The target is a BrnT family toxin from Cyanophyceae.

Target sequence: MELAFEWDKQKAKINQRKHNISFEEASTVFDDPLAVNFDDPDHSTGENRYLIIGLSDQGKFLFVSYTDRDHKIRLISARLVTPKERRYYERENPR

Starting antibody Fv, numbered sequentially along each chain: VH: EVQLVESGGGLVQPGGSLRLSCAASGFTLSNVAMHWVRQAPGKGLEWVAYIYPKRNLISYADSVKGRFTISADTSKNTAYLQMNSLRAEDTAVYYCARQRSLRSKAFAYWGQGTLVTVSS VL: DIQMTQSPSSLSASVGDRVTITCRASQSVGYLFAWYQQKPGKAPKLLIYSASSLQSGVPSRFSGSRSGTDFTLTISSLQPEDFATYYCQQSEGLKATFGQGTKVEIK

All structures and outcomes here are computed, not measured, and each gain or loss in binding reflects how a structure prediction rates that variant's interface.

Round 1 changes light-chain serine 52 to arginine, and the design is predicted to bind better. In CDR-L2, the serine only grazes the target's His71. The longer, positive arginine forms a salt bridge with target Asp68, lies against Asp70 and hydrogen-bonds to its backbone, so the gain plausibly comes from reaching an acidic patch. Elsewhere, heavy-chain Arg103 and light-chain Glu92 add hydrogen bonds to the target backbone. This variant becomes the current lead.

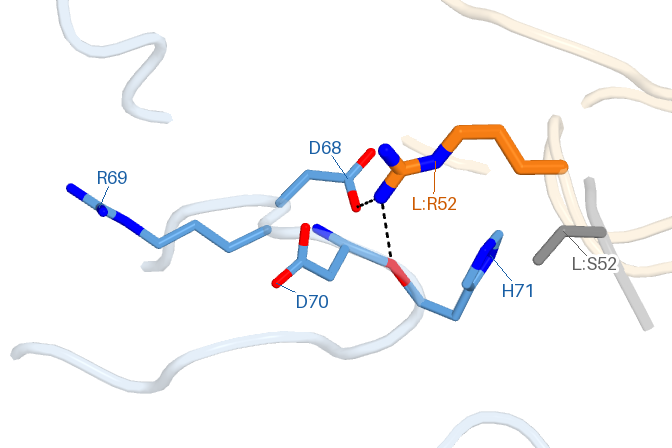
Light-chain serine 52 to arginine beside target Asp68, Asp70 and His71, with the old side chain gray, the new one orange and target residues blue. In every panel, a dashed line is a polar contact in that particular model; only those that persist from model to model count as bonds in the text.

Round 2 changes heavy-chain arginine 103 to methionine and light-chain arginine 52 to glutamate. The modelled interaction gets much weaker, with no reliable pose. In the current lead, Arg103 of CDR-H3 pairs with target Asp31 and rests against Glu2, Leu3, Phe5 and Phe30. Methionine keeps a long hydrophobic chain but has no charge, while glutamate would bring a negative charge toward target Asp68. Either could explain the loss, and both are dropped.

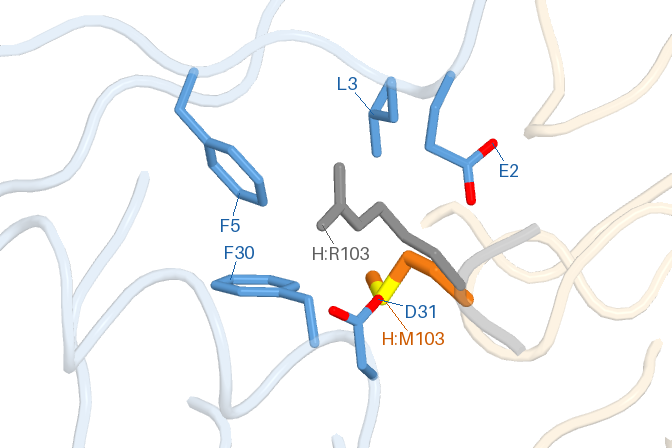
Heavy-chain arginine 103 to methionine, overlaid on the earlier pose, with target Glu2, Leu3, Phe5, Phe30 and Asp31.

Round 3 changes light-chain glycine 30 to valine and light-chain lysine 95 to threonine, a pair expected to help. The CDR-L1 glycine hardly meets the target, whereas valine packs against its Asn37, Phe38 and Tyr50. Neither residue at position 95 makes a lasting contact. Filling space beside a partly aromatic surface is the likelier explanation, though the changes are not tested separately. Both enter the current lead.

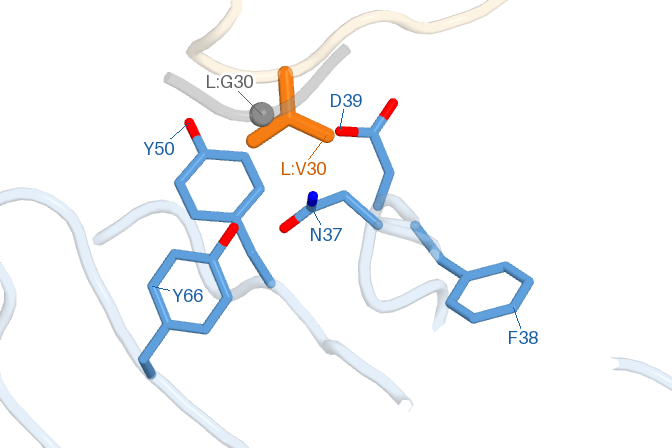
Light-chain glycine 30 to valine, with target Asn37, Phe38 and Tyr50.

In round 4, light-chain serine 28 to lysine is predicted to bind worse. The serine hydrogen-bonds to target Asp39, while the lysine lies against it without forming a salt bridge. Light-chain Arg66 also loses its bridge to Asp39, and light-chain Val30 loses touch with target Asn37. The added positive charge seems to disturb an arrangement that already serves this aspartate. Serine stays.

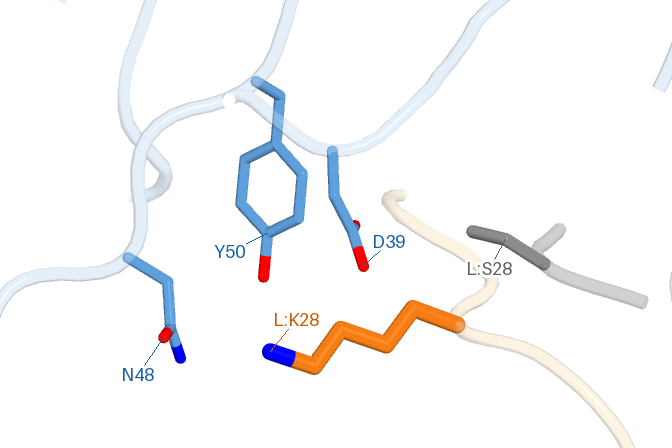
Light-chain serine 28 to lysine, with target Asp39, Asn48 and Tyr50.

Round 5 combines light-chain tyrosine 31 to tryptophan with light-chain serine 50 to leucine, and predicted binding is far worse. Tryptophan keeps the tyrosine's packing on target Leu3, Phe30 and Tyr66 and adds hydrogen bonds to Asn37 and Tyr66. Leucine presses on target Leu3, which the serine only brushes. These richer contacts do not explain the loss, and neither change is kept.

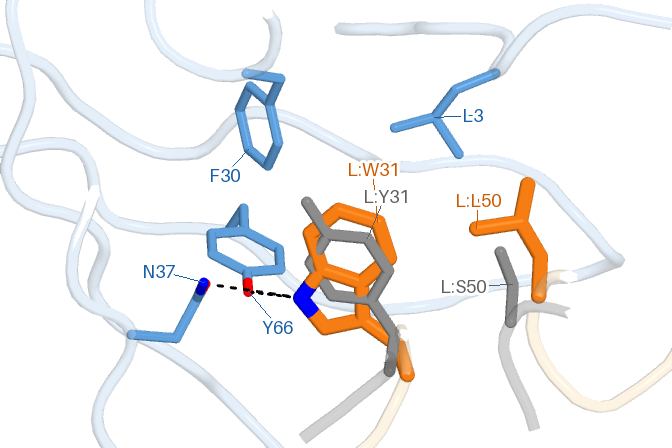
Light-chain tyrosine 31 to tryptophan and serine 50 to leucine, with target Leu3, Phe30, Asn37 and Tyr66.

Round 6 changes light-chain serine 28 to arginine and light-chain glycine 93 to leucine. Together they are expected to hurt badly, and the complex has no dependable pose. Arginine may repeat the trouble lysine has near target Asp39. Leucine adds bulk in CDR-L3 where glycine just skims target Pro33, and it also restricts the backbone. The blame cannot be divided, and the current lead stands.

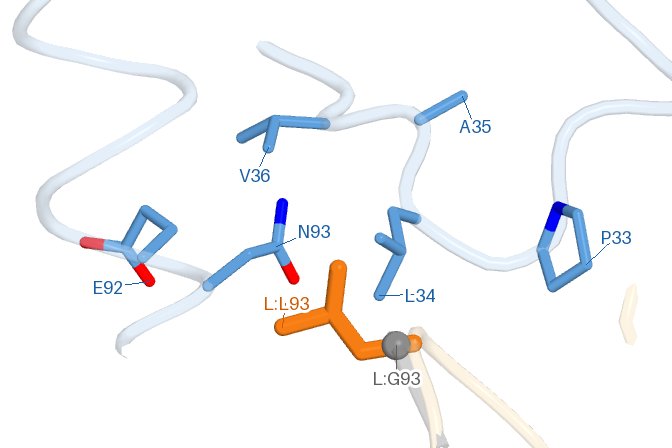
Light-chain glycine 93 to leucine, with target Pro33, Leu34, Ala35 and Val36.

With heavy-chain lysine 105 to phenylalanine in round 7, the modelled interaction becomes much weaker. The CDR-H3 lysine donates a hydrogen bond to the backbone of target Pro33. A phenyl ring cannot do that and may be too bulky here, although the variant's pose is too uncertain to tell. Lysine is retained.

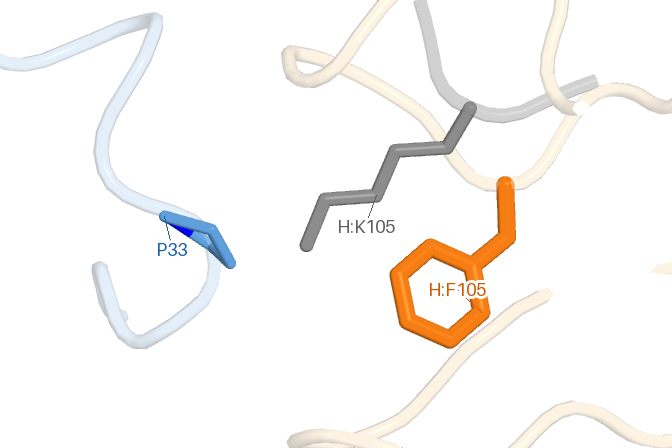
Heavy-chain lysine 105 to phenylalanine, superimposed on the earlier pose, with target Pro33.

Round 8 changes heavy-chain proline 53 to threonine, and the design is predicted to bind better. Neither residue holds a contact with the target, but heavy-chain Arg103 gains a salt bridge to target Glu2. Replacing the rigid proline may let CDR-H2 and its neighbours settle differently, an indirect effect the contacts cannot confirm. Thr53 joins the current lead.

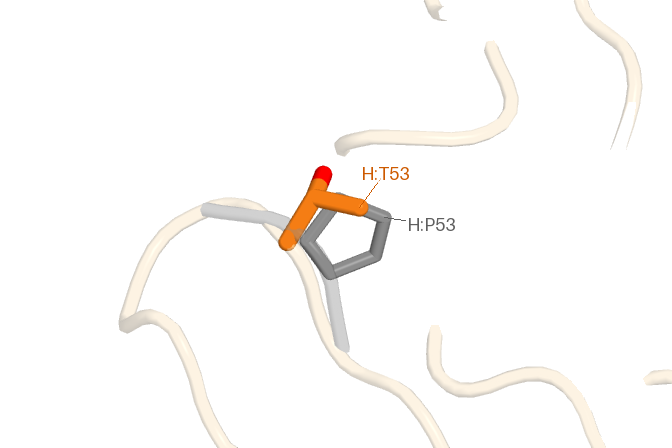
Heavy-chain proline 53 to threonine, with no target residue near enough to show.

In round 9, light-chain leucine 94 to isoleucine is expected to hurt severely. The CDR-L3 leucine sits against target Pro33 and Leu34, and with isoleucine no trustworthy pose emerges. The two match in size and are similarly hydrophobic, but isoleucine branches nearer the backbone, which suggests that shape matters at this patch. Leucine stays.

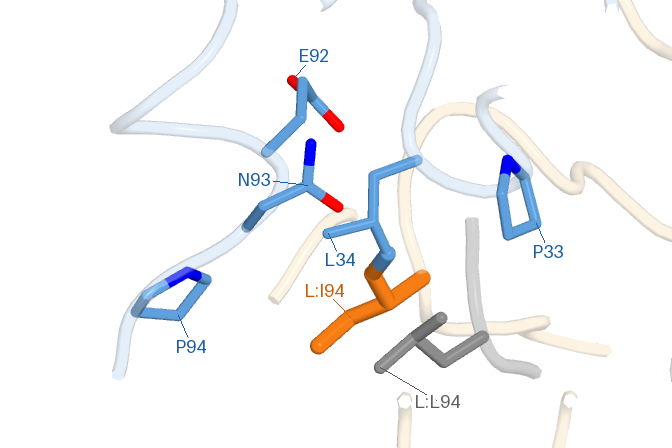
Light-chain leucine 94 to isoleucine, with target Pro33 and Leu34.

Round 10 changes heavy-chain arginine 55 to lysine, leaving predicted binding about the same. The CDR-H2 arginine forms a salt bridge with target Asp32, while lysine makes no persistent contact. That bridge apparently contributes little, at least while a positive charge remains nearby. The current lead keeps arginine.

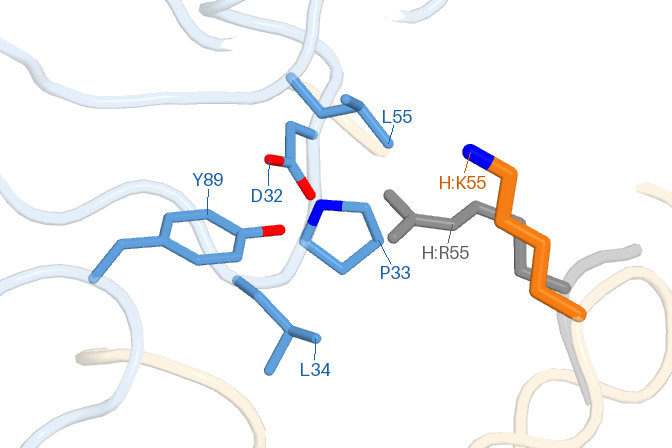
Heavy-chain arginine 55 to lysine, with target Asp32, Pro33 and Leu34.

Heavy-chain leucine 102 to asparagine, in round 11, is predicted to bind far worse. The leucine packs against target Asp31, and the polar asparagine fails to hold any contact. Neighbouring heavy-chain Arg103 picks up packing on target Leu3 but loses its bridge to Glu2. Leucine may both cover the target surface and help position that arginine, and it is retained.

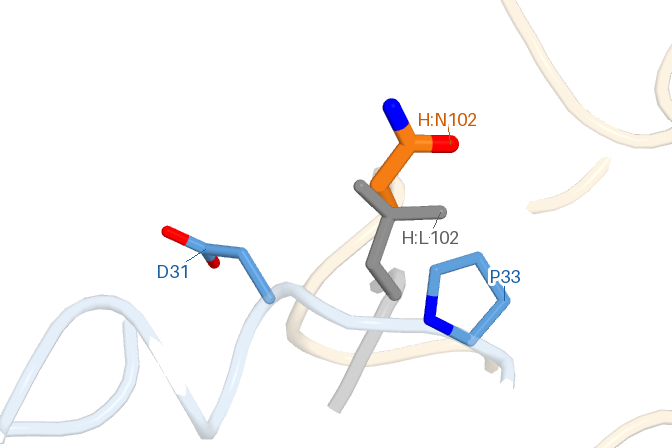
Heavy-chain leucine 102 to asparagine, with target Asp31 and Pro33.

Round 12 changes light-chain glutamate 92 to isoleucine and light-chain leucine 94 to phenylalanine, and the modelled interaction weakens sharply. No credible pose remains. Isoleucine cannot make the glutamate's salt bridges with target Arg91 and Arg95, and phenylalanine alters the fit against target Pro33 and Leu34, already sensitive in round 9. Either or both could be responsible, and neither is carried forward.

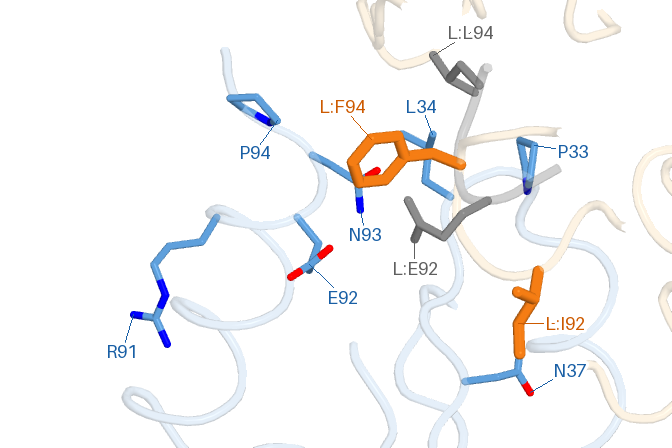
Light-chain glutamate 92 to isoleucine and leucine 94 to phenylalanine, with target Pro33, Leu34 and Arg91.

In round 13, light-chain glutamate 92 to arginine is expected to hurt. Reversing the charge trades the bridges to target Arg91 and Arg95 for one with the target's own Glu92. The new pairing apparently does not make up for the old ones, so an acid seems to suit this basic spot better. Glutamate stays.

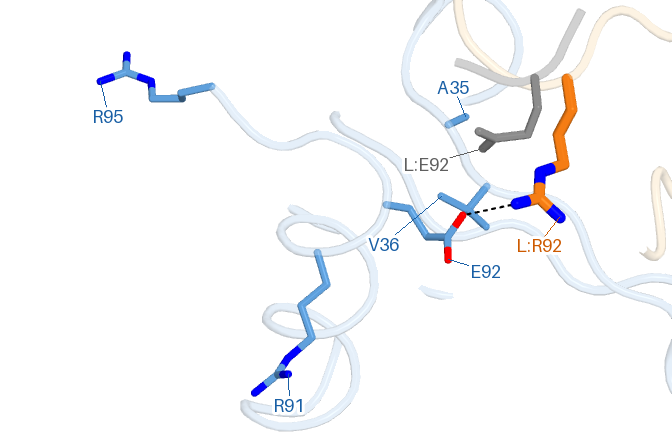
Light-chain glutamate 92 to arginine, with target Arg91, Glu92 and Arg95.

Round 14 pairs heavy-chain lysine 105 to arginine with light-chain threonine 95 to proline, and the design is predicted to bind much worse. Arginine extends the lysine's hydrogen bonding from the backbone of target Pro33 to that of Asp32 and Ala35. Position 95 still makes no steady contact, but light-chain Glu92 loses target Arg91 and light-chain Leu94 loses target Pro33. Proline may distort CDR-L3, or the larger arginine may displace it. Both changes are discarded.

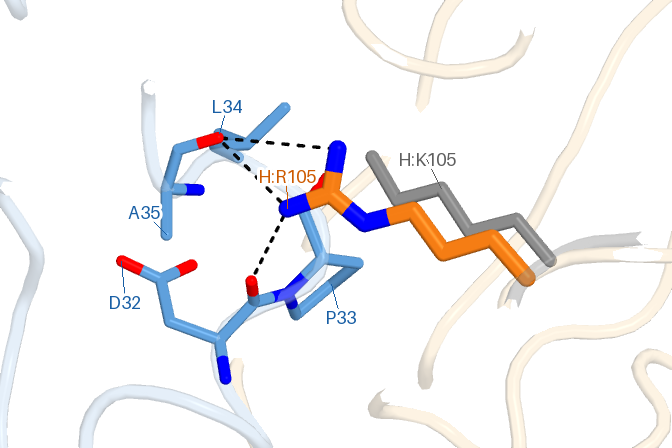
Heavy-chain lysine 105 to arginine, with target Asp32, Pro33, Leu34 and Ala35.

Round 15 changes heavy-chain tyrosine 50 to arginine, and the modelled interaction gets far weaker, without a convincing pose. The CDR-H2 tyrosine touches target Pro33 only lightly, so lost contact is a poor explanation. The ring may support nearby loops, or a charge may be unwelcome beside this nonpolar patch. Tyrosine remains.

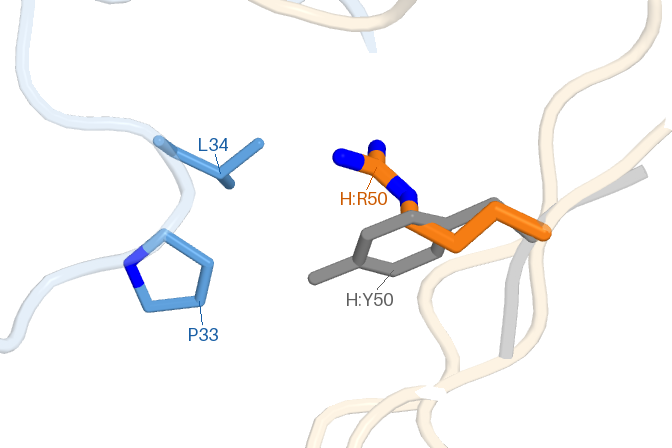
Heavy-chain tyrosine 50 to arginine, with target Pro33 and Leu34.

The best design carries heavy-chain Thr53 and light-chain Val30, Arg52 and Thr95. It is predicted to bind far better than the start, with moderate confidence in its interface.

Final sequence: VH: EVQLVESGGGLVQPGGSLRLSCAASGFTLSNVAMHWVRQAPGKGLEWVAYIYTKRNLISYADSVKGRFTISADTSKNTAYLQMNSLRAEDTAVYYCARQRSLRSKAFAYWGQGTLVTVSS VL: DIQMTQSPSSLSASVGDRVTITCRASQSVVYLFAWYQQKPGKAPKLLIYSARSLQSGVPSRFSGSRSGTDFTLTISSLQPEDFATYYCQQSEGLTATFGQGTKVEIK

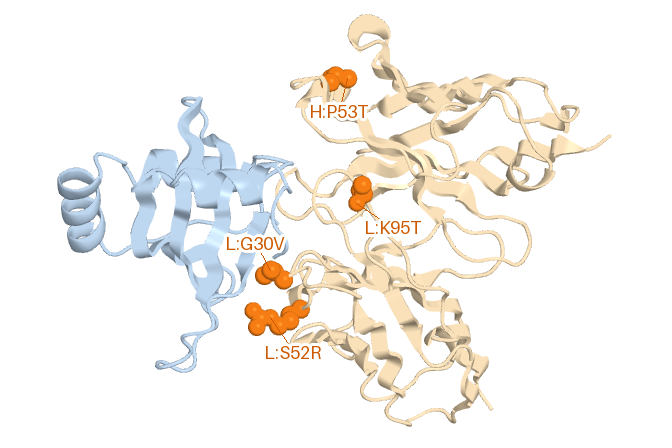
The final complex, with the target pale blue, the binder pale orange and the side chains that differ from the start as orange spheres.

The predictions favor nonpolar cover for target Pro33 and Leu34, supplied by light-chain Leu94 with heavy-chain Tyr52 and Leu57, alongside a hydrogen bond from heavy-chain Lys105 to the Pro33 backbone. Around target Asn37, Phe38 and Tyr50, the favored design places a compact hydrophobic residue at light-chain 30, next to Tyr31.

They also favor charges matched to each patch: light-chain Arg52 for target Asp68, heavy-chain Arg103 for target Glu2 and Asp31, and light-chain Glu92 for target Arg91 and Arg95. Heavy-chain 102 does better as leucine than asparagine, and heavy-chain 53 as threonine than proline, while heavy-chain 55 tolerates lysine.

What they disfavor is a long basic residue at light-chain 28, a reversed charge at light-chain 92, a reshaped side chain at light-chain 94, phenylalanine at heavy-chain 105 and arginine at heavy-chain 50. Extra contacts alone do not ensure better predicted binding, least of all when existing ones are lost.